The target is an AsnC/Lrp ligand binding domain-containing transcription regulator from Candidatus Hadarchaeia.

Target sequence: MPVAFVLIDADVGKIREILSQLRRTEGVVEAYTVAGPHDIVAKLQADRFEKVAEAVTKKIQLVDGVKNTLTLFAFE

Starting antibody Fv, numbered sequentially along each chain: VH: EVQLVQSGAEVKKPGASVKVSCKASGYTFTDYFIHWVRQAPGQGLEWIGGIATKQGIPVYRRKFQGRVTMTADTSTSTVYMELSSLRSEDTAVYYCARSGADIDFDVWGQGTLVTVSS VL: DVQVTQSPSSLSASVGDRVTITCRSSQSILSSDGKNYLSWYLHKPGKAPQLLIYEASNRASGVPDRFSGSGSGTDFTLTISSLQPEDFATYYCMQSLGYSATFGQGTKVEIK

Every structure and effect reported here comes from a computed prediction of the interface, not from measurement.

The first design substitutes D to F at heavy position 104, and this variant is predicted to lose a great deal of affinity. Heavy D104 forms a salt bridge with target R48, although it also lies near the like charge of target E50. Phenylalanine removes both the attraction and the repulsion, and the variant cannot be placed reliably on the target. The salt bridge probably matters more, or the ring fits poorly among these charges. The starting antibody remains the template, the best design so far.

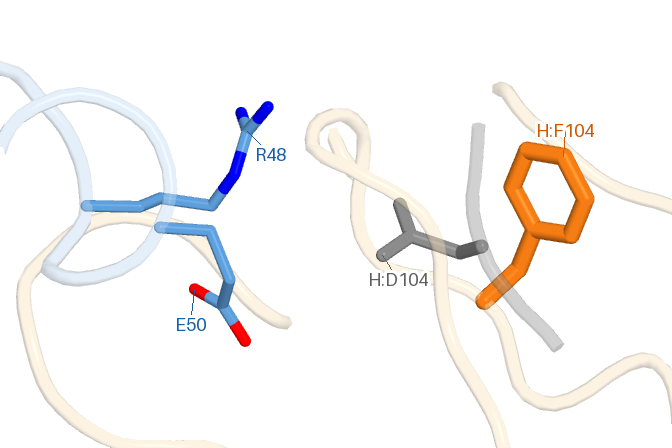
D to F at heavy position 104 beside target R48 and E50, with the old side chain gray, the new one orange and target residues blue. Here and below, any dashes link polar atoms that lie close in one sampled model; a bond that most other predictions lack is treated as absent in the text.

If the binder undergoes G to P at heavy position 100 and Y to N at light position 37, its complex is expected to form less readily. In the template, the heavy G100 backbone hydrogen bonds to target R48, while light Y37 rests against target R48 and K51 and hydrogen bonds to the latter. No dependable structure emerges for the variant. Proline may distort the loop, or asparagine may be too short, but the effects cannot be separated. Neither substitution is kept.

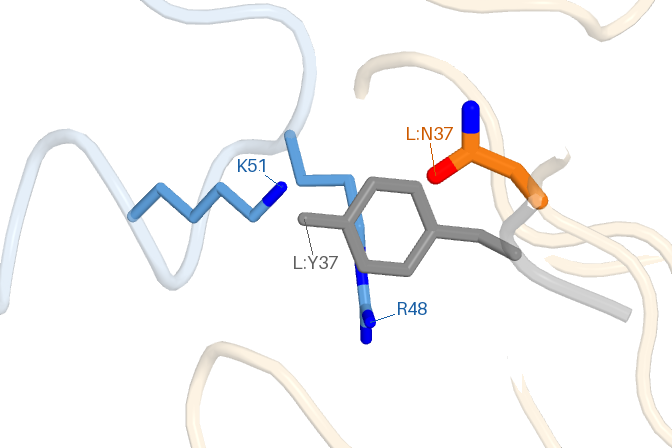
Y to N at light position 37, with target R48 and K51.

With F to M at heavy position 33, the modelled complex seems about as tightly bound. This CDR-H1 phenylalanine lies against target F49, E50 and A53. Methionine retains F49 and E50 but gives up A53, while contacts appear elsewhere, including a hydrogen bond from heavy Q55 to target T57. Gains and losses apparently balance, and the template is unchanged.

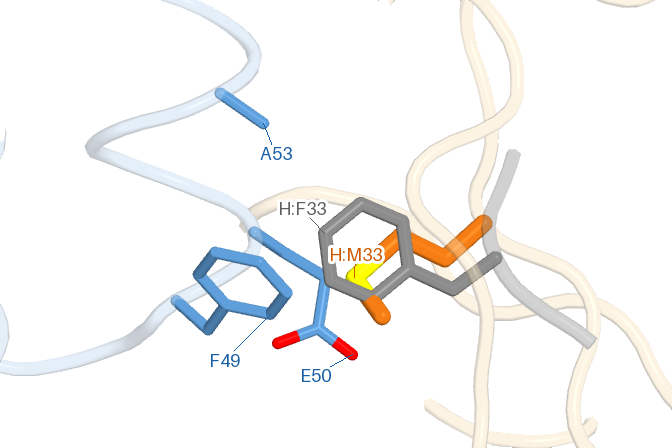
F to M at heavy position 33, with target F49, E50 and A53.

Were the binder to take on F to L at heavy position 33, the predicted result would be an improvement in binding. Like methionine, leucine touches target F49 and E50 without reaching A53, and heavy Q55 again bonds to target T57. Light Y99 also gains target F73, while heavy I57 loses target F75. The contacts at position 33 do not explain leucine's advantage over methionine, though its less flexible side chain may cost less to hold in place. This design becomes the template.

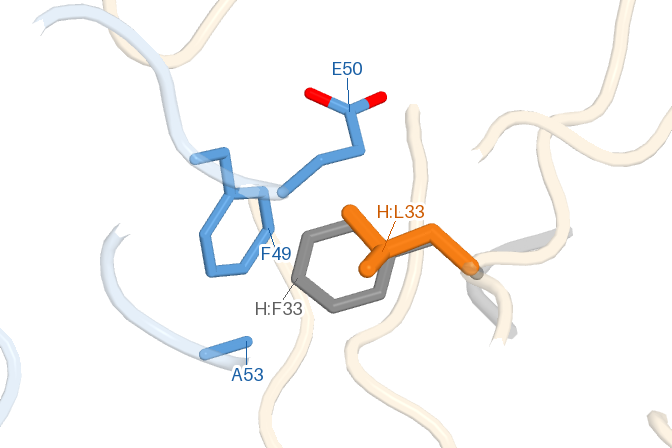
F to L at heavy position 33, with target F49, E50 and A53.

Calculations indicate that A to F at heavy position 52, together with I to L at heavy position 57, strongly favors complex formation. Both lie in CDR-H2. Heavy A52 touches only target F49 and F73, whereas phenylalanine also reaches A53 and V56 on the target helix. Heavy L57 keeps target F73 and adds T71. Nearby, heavy Q55 trades its bond to target T57 for hydrogen bonds with the target strand at T69 and T71. Fuller burial of a hydrophobic patch and a better seated loop plausibly explain the gain, though neither substitution can be credited alone. Both enter the template.

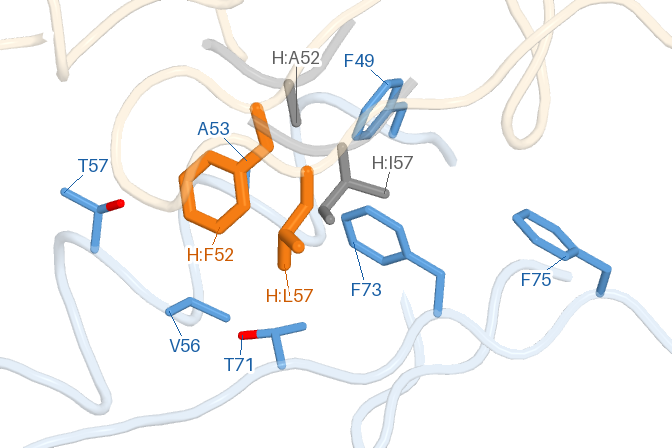
A to F at heavy position 52 and I to L at heavy position 57, with target residues including F49, A53, V56, T71 and F73.

The variant with S to K at light position 31 is predicted to suffer a large loss of affinity. This CDR-L1 serine sits against D47 in a target loop. Lysine offers a complementary charge, yet the variant finds no convincing binding position. There may be too little room for a long side chain, and the template retains serine.

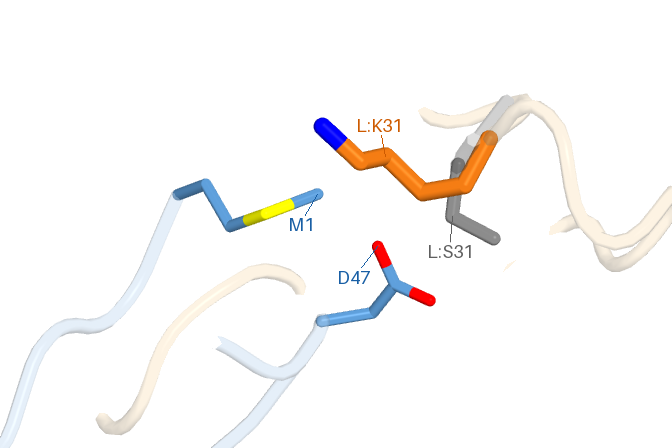
S to K at light position 31, laid onto the template's pose, with target M1 and D47.

If the binder undergoes H to K at heavy position 35, the complex is expected to form far less readily. The histidine's hydrogen bond to target E50 becomes a salt bridge, but heavy S99 loses its bond to that glutamate, and heavy Q55 its bond to the target T69 backbone. Since the light chain gains hydrogen bonds, the contacts hardly account for so large a drop. Burying the lysine charge may cost more than the pairing repays. Histidine stays.

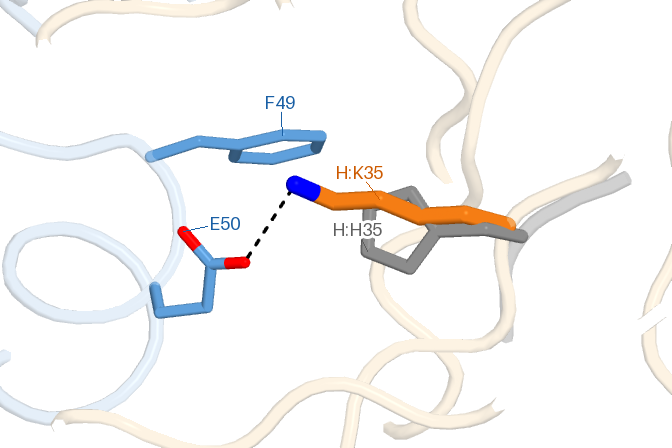
H to K at heavy position 35, with target F49 and E50.

With F to W at heavy position 52 and Y to V at light position 99, the modelled complex seems much more loosely bound. Tryptophan reaches target T57 and T71 but leaves F73, and heavy Q55 and L57 lose their respective contacts with target T69 and T71. In CDR-L3, valine keeps target P2 and F73 but gives up the tyrosine's contacts with F49, V52 and F75 and its hydrogen bond to the V3 backbone. Crowding at one site and a cavity at the other could each contribute. The template is unchanged.

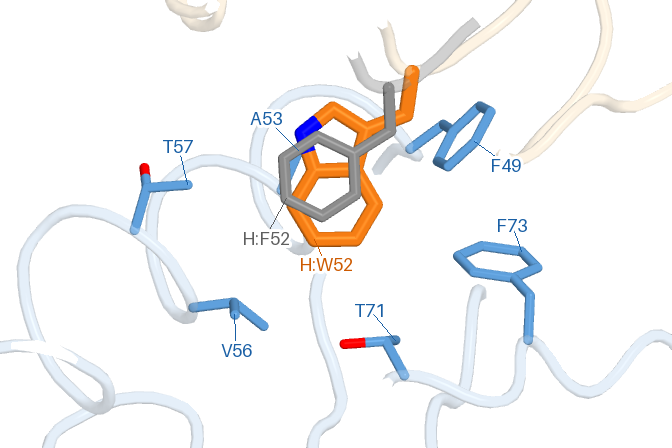
F to W at heavy position 52, with target F49, A53, V56, T57, T71 and F73.

Were the binder to take on F to V at heavy position 52 and A to R at heavy position 101, the result would be a large predicted loss of binding. Valine no longer reaches target V56, and heavy Q55 loses its bonds to the target backbone. Heavy A101 lies against target K51 and E54; arginine adds salt bridges with target E26 and E54 but approaches the positive K51 and K59. Heavy D102 also loses its salt bridge with target K51. Poorer packing or charge repulsion may outweigh the new pairings, and both substitutions are discarded.

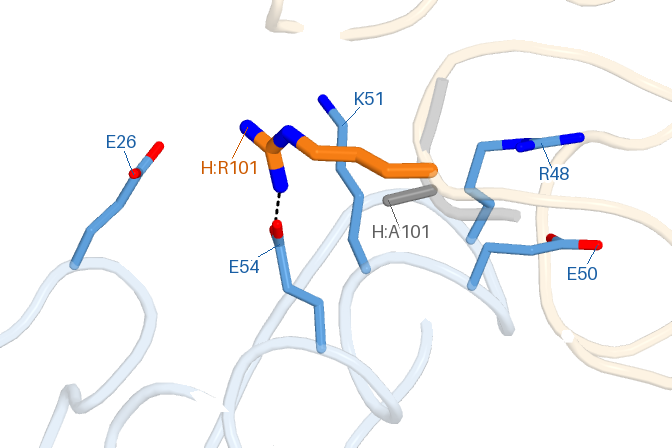
A to R at heavy position 101, with target E26, R48, E50, K51 and E54.

Calculations indicate that L to R at heavy position 33, combined with Y to S at light position 99, strongly disfavors complex formation. Both template residues contact target F49, and the tyrosine covers much of the surrounding nonpolar surface. The variant yields no trustworthy structure. A charge beside this patch and the removal of a large ring are each plausible causes, and neither substitution is carried forward.

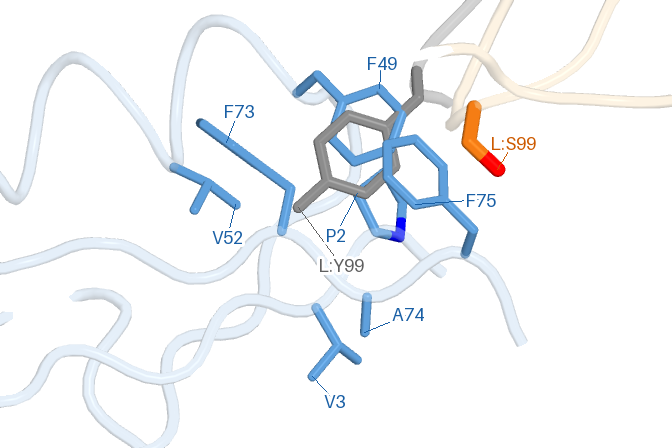
Y to S at light position 99, with target residues including P2, V3, F49, V52, F73 and F75.

The variant with S to A at heavy position 99 is predicted to keep roughly the same affinity. Alanine still touches target E50 but lacks the hydroxyl that hydrogen bonds to it. That bond seems dispensable, perhaps because heavy H35 also serves the glutamate. With no clear gain, the template keeps serine.

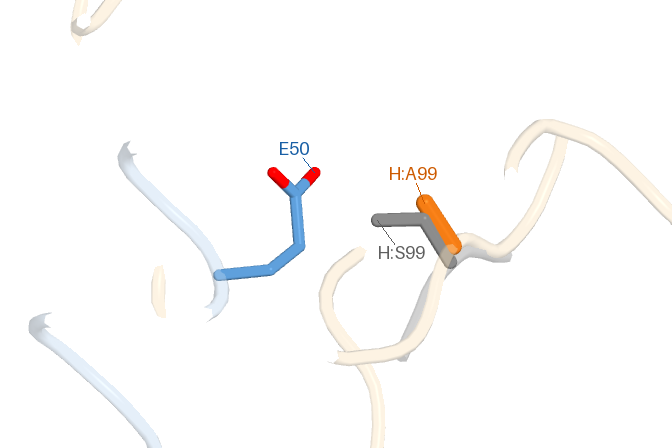
S to A at heavy position 99, with target E50.

If the binder undergoes G to R at heavy position 100, the complex is expected to form much less readily. This CDR-H3 glycine bonds to target R48 through its backbone, and with arginine no reliable arrangement is found. The earlier design containing proline here behaves similarly, suggesting that the site needs glycine's small size or backbone freedom. Glycine is retained.

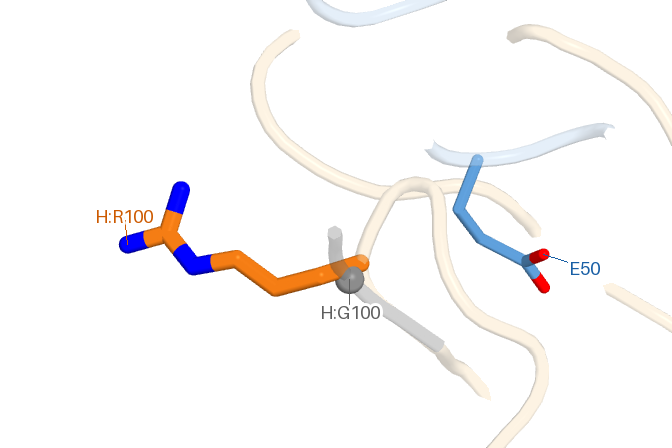
G to R at heavy position 100, laid onto the template's pose, with target E50.

With D to E at heavy position 31, the modelled complex seems far more loosely bound. Aspartate forms a salt bridge with target K58, whereas glutamate makes no lasting contact with the target. Heavy Q55 also loses its bond to the target T71 backbone. The charge is the same, so the extra methylene presumably misplaces the carboxylate. The template keeps aspartate.

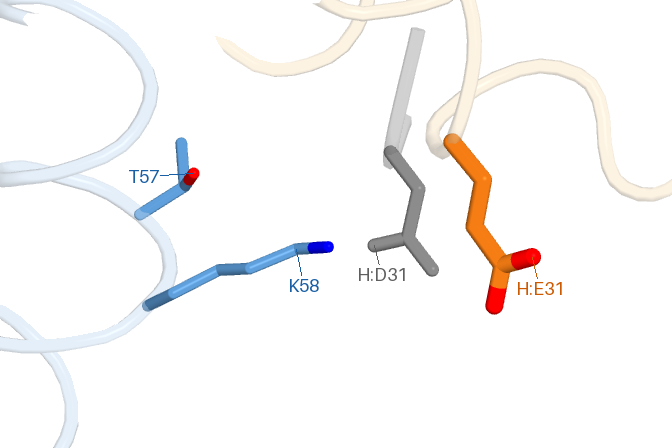
D to E at heavy position 31, with target T57 and K58.

Were the binder to take on K to F at heavy position 54, binding would be expected to improve. The lysine only grazes target T57 and Q61, while phenylalanine settles against both and reaches V56. The ring probably extends the hydrophobic contact that heavy F52 makes along the target helix. This design becomes the template.

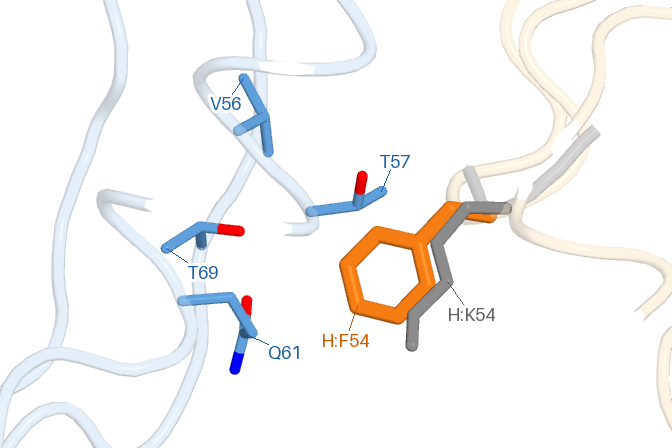
K to F at heavy position 54, with target V56, T57, Q61 and T69.

Calculations indicate that A to W at heavy position 101 is about neutral toward complex formation. Alanine touches target K51 and E54. Tryptophan spreads over target A53, E54, T57 and K58, and its backbone bonds to R48, but it leaves K51, and heavy F52 loses contact with target T57. The large ring may partly replace existing packing instead of adding to it. Alanine stays.

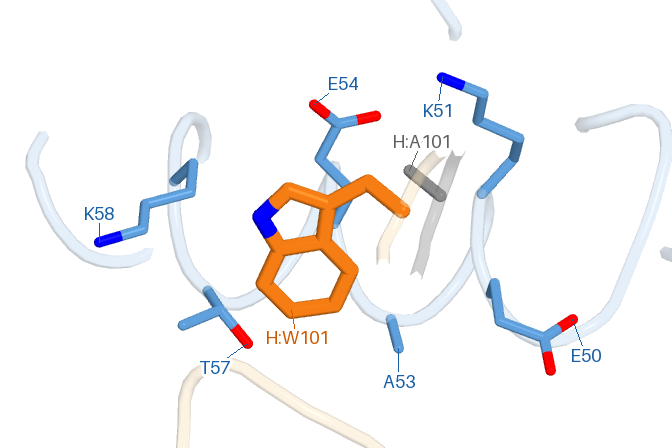
A to W at heavy position 101, with target E50, K51, A53, E54, T57 and K58.

The variant with L to T at heavy position 57 is predicted to lose affinity. Leucine spans T71 and F73 on the target strand, while threonine reaches only F73. The shorter, more polar side chain probably covers the strand less well, so leucine is kept.

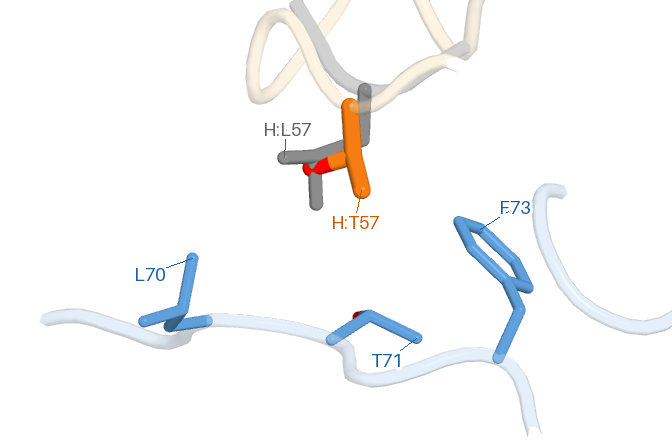
L to T at heavy position 57, with target L70, T71 and F73.

The best design overall carries F to L at position 33, A to F at position 52, K to F at position 54 and I to L at position 57, all in the heavy chain. Its interface is modelled with confidence, and it is predicted to bind far better than the starting antibody.

Final sequence: VH: EVQLVQSGAEVKKPGASVKVSCKASGYTFTDYLIHWVRQAPGQGLEWIGGIFTFQGLPVYRRKFQGRVTMTADTSTSTVYMELSSLRSEDTAVYYCARSGADIDFDVWGQGTLVTVSS VL: DVQVTQSPSSLSASVGDRVTITCRSSQSILSSDGKNYLSWYLHKPGKAPQLLIYEASNRASGVPDRFSGSGSGTDFTLTISSLQPEDFATYYCMQSLGYSATFGQGTKVEIK

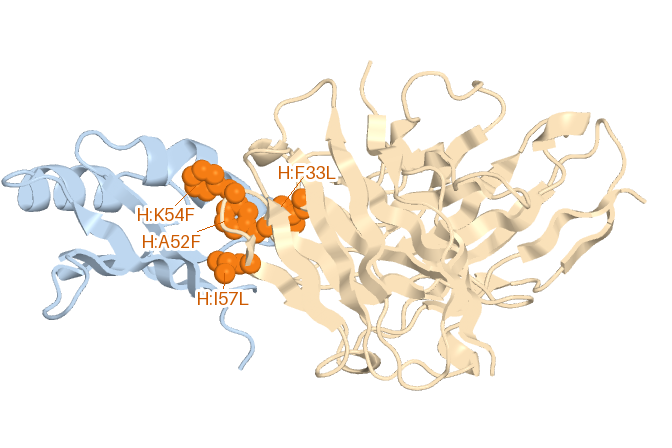
The whole final complex, with the target pale blue, the binder pale orange and side chains that differ from the start as orange spheres.

The predictions favor a binder that covers the target surface around F49, V56 and F73 with well fitted hydrophobic side chains: leucine at heavy positions 33 and 57, phenylalanine at heavy positions 52 and 54, and tyrosine at light position 99. The preferences at heavy 52 and light 99 rest only on paired substitutions. Beside this patch, heavy Q55 hydrogen bonds to the target strand at T69 and T71.

Around the target's charged residues, the predictions favor keeping the original partners: aspartate at heavy positions 31 and 104 for target K58 and R48, histidine at heavy position 35 for target E50, glycine at heavy position 100 for target R48, and serine at light position 31 for target D47. Heavy positions 99 and 101 tolerate alanine and tryptophan, respectively, without clear benefit. Shortening the leucine at heavy position 57 or lengthening the aspartate at heavy position 31 is best avoided. So is adding lysine or arginine simply because an acidic target residue lies nearby, since every design that introduces either is predicted to bind much more weakly.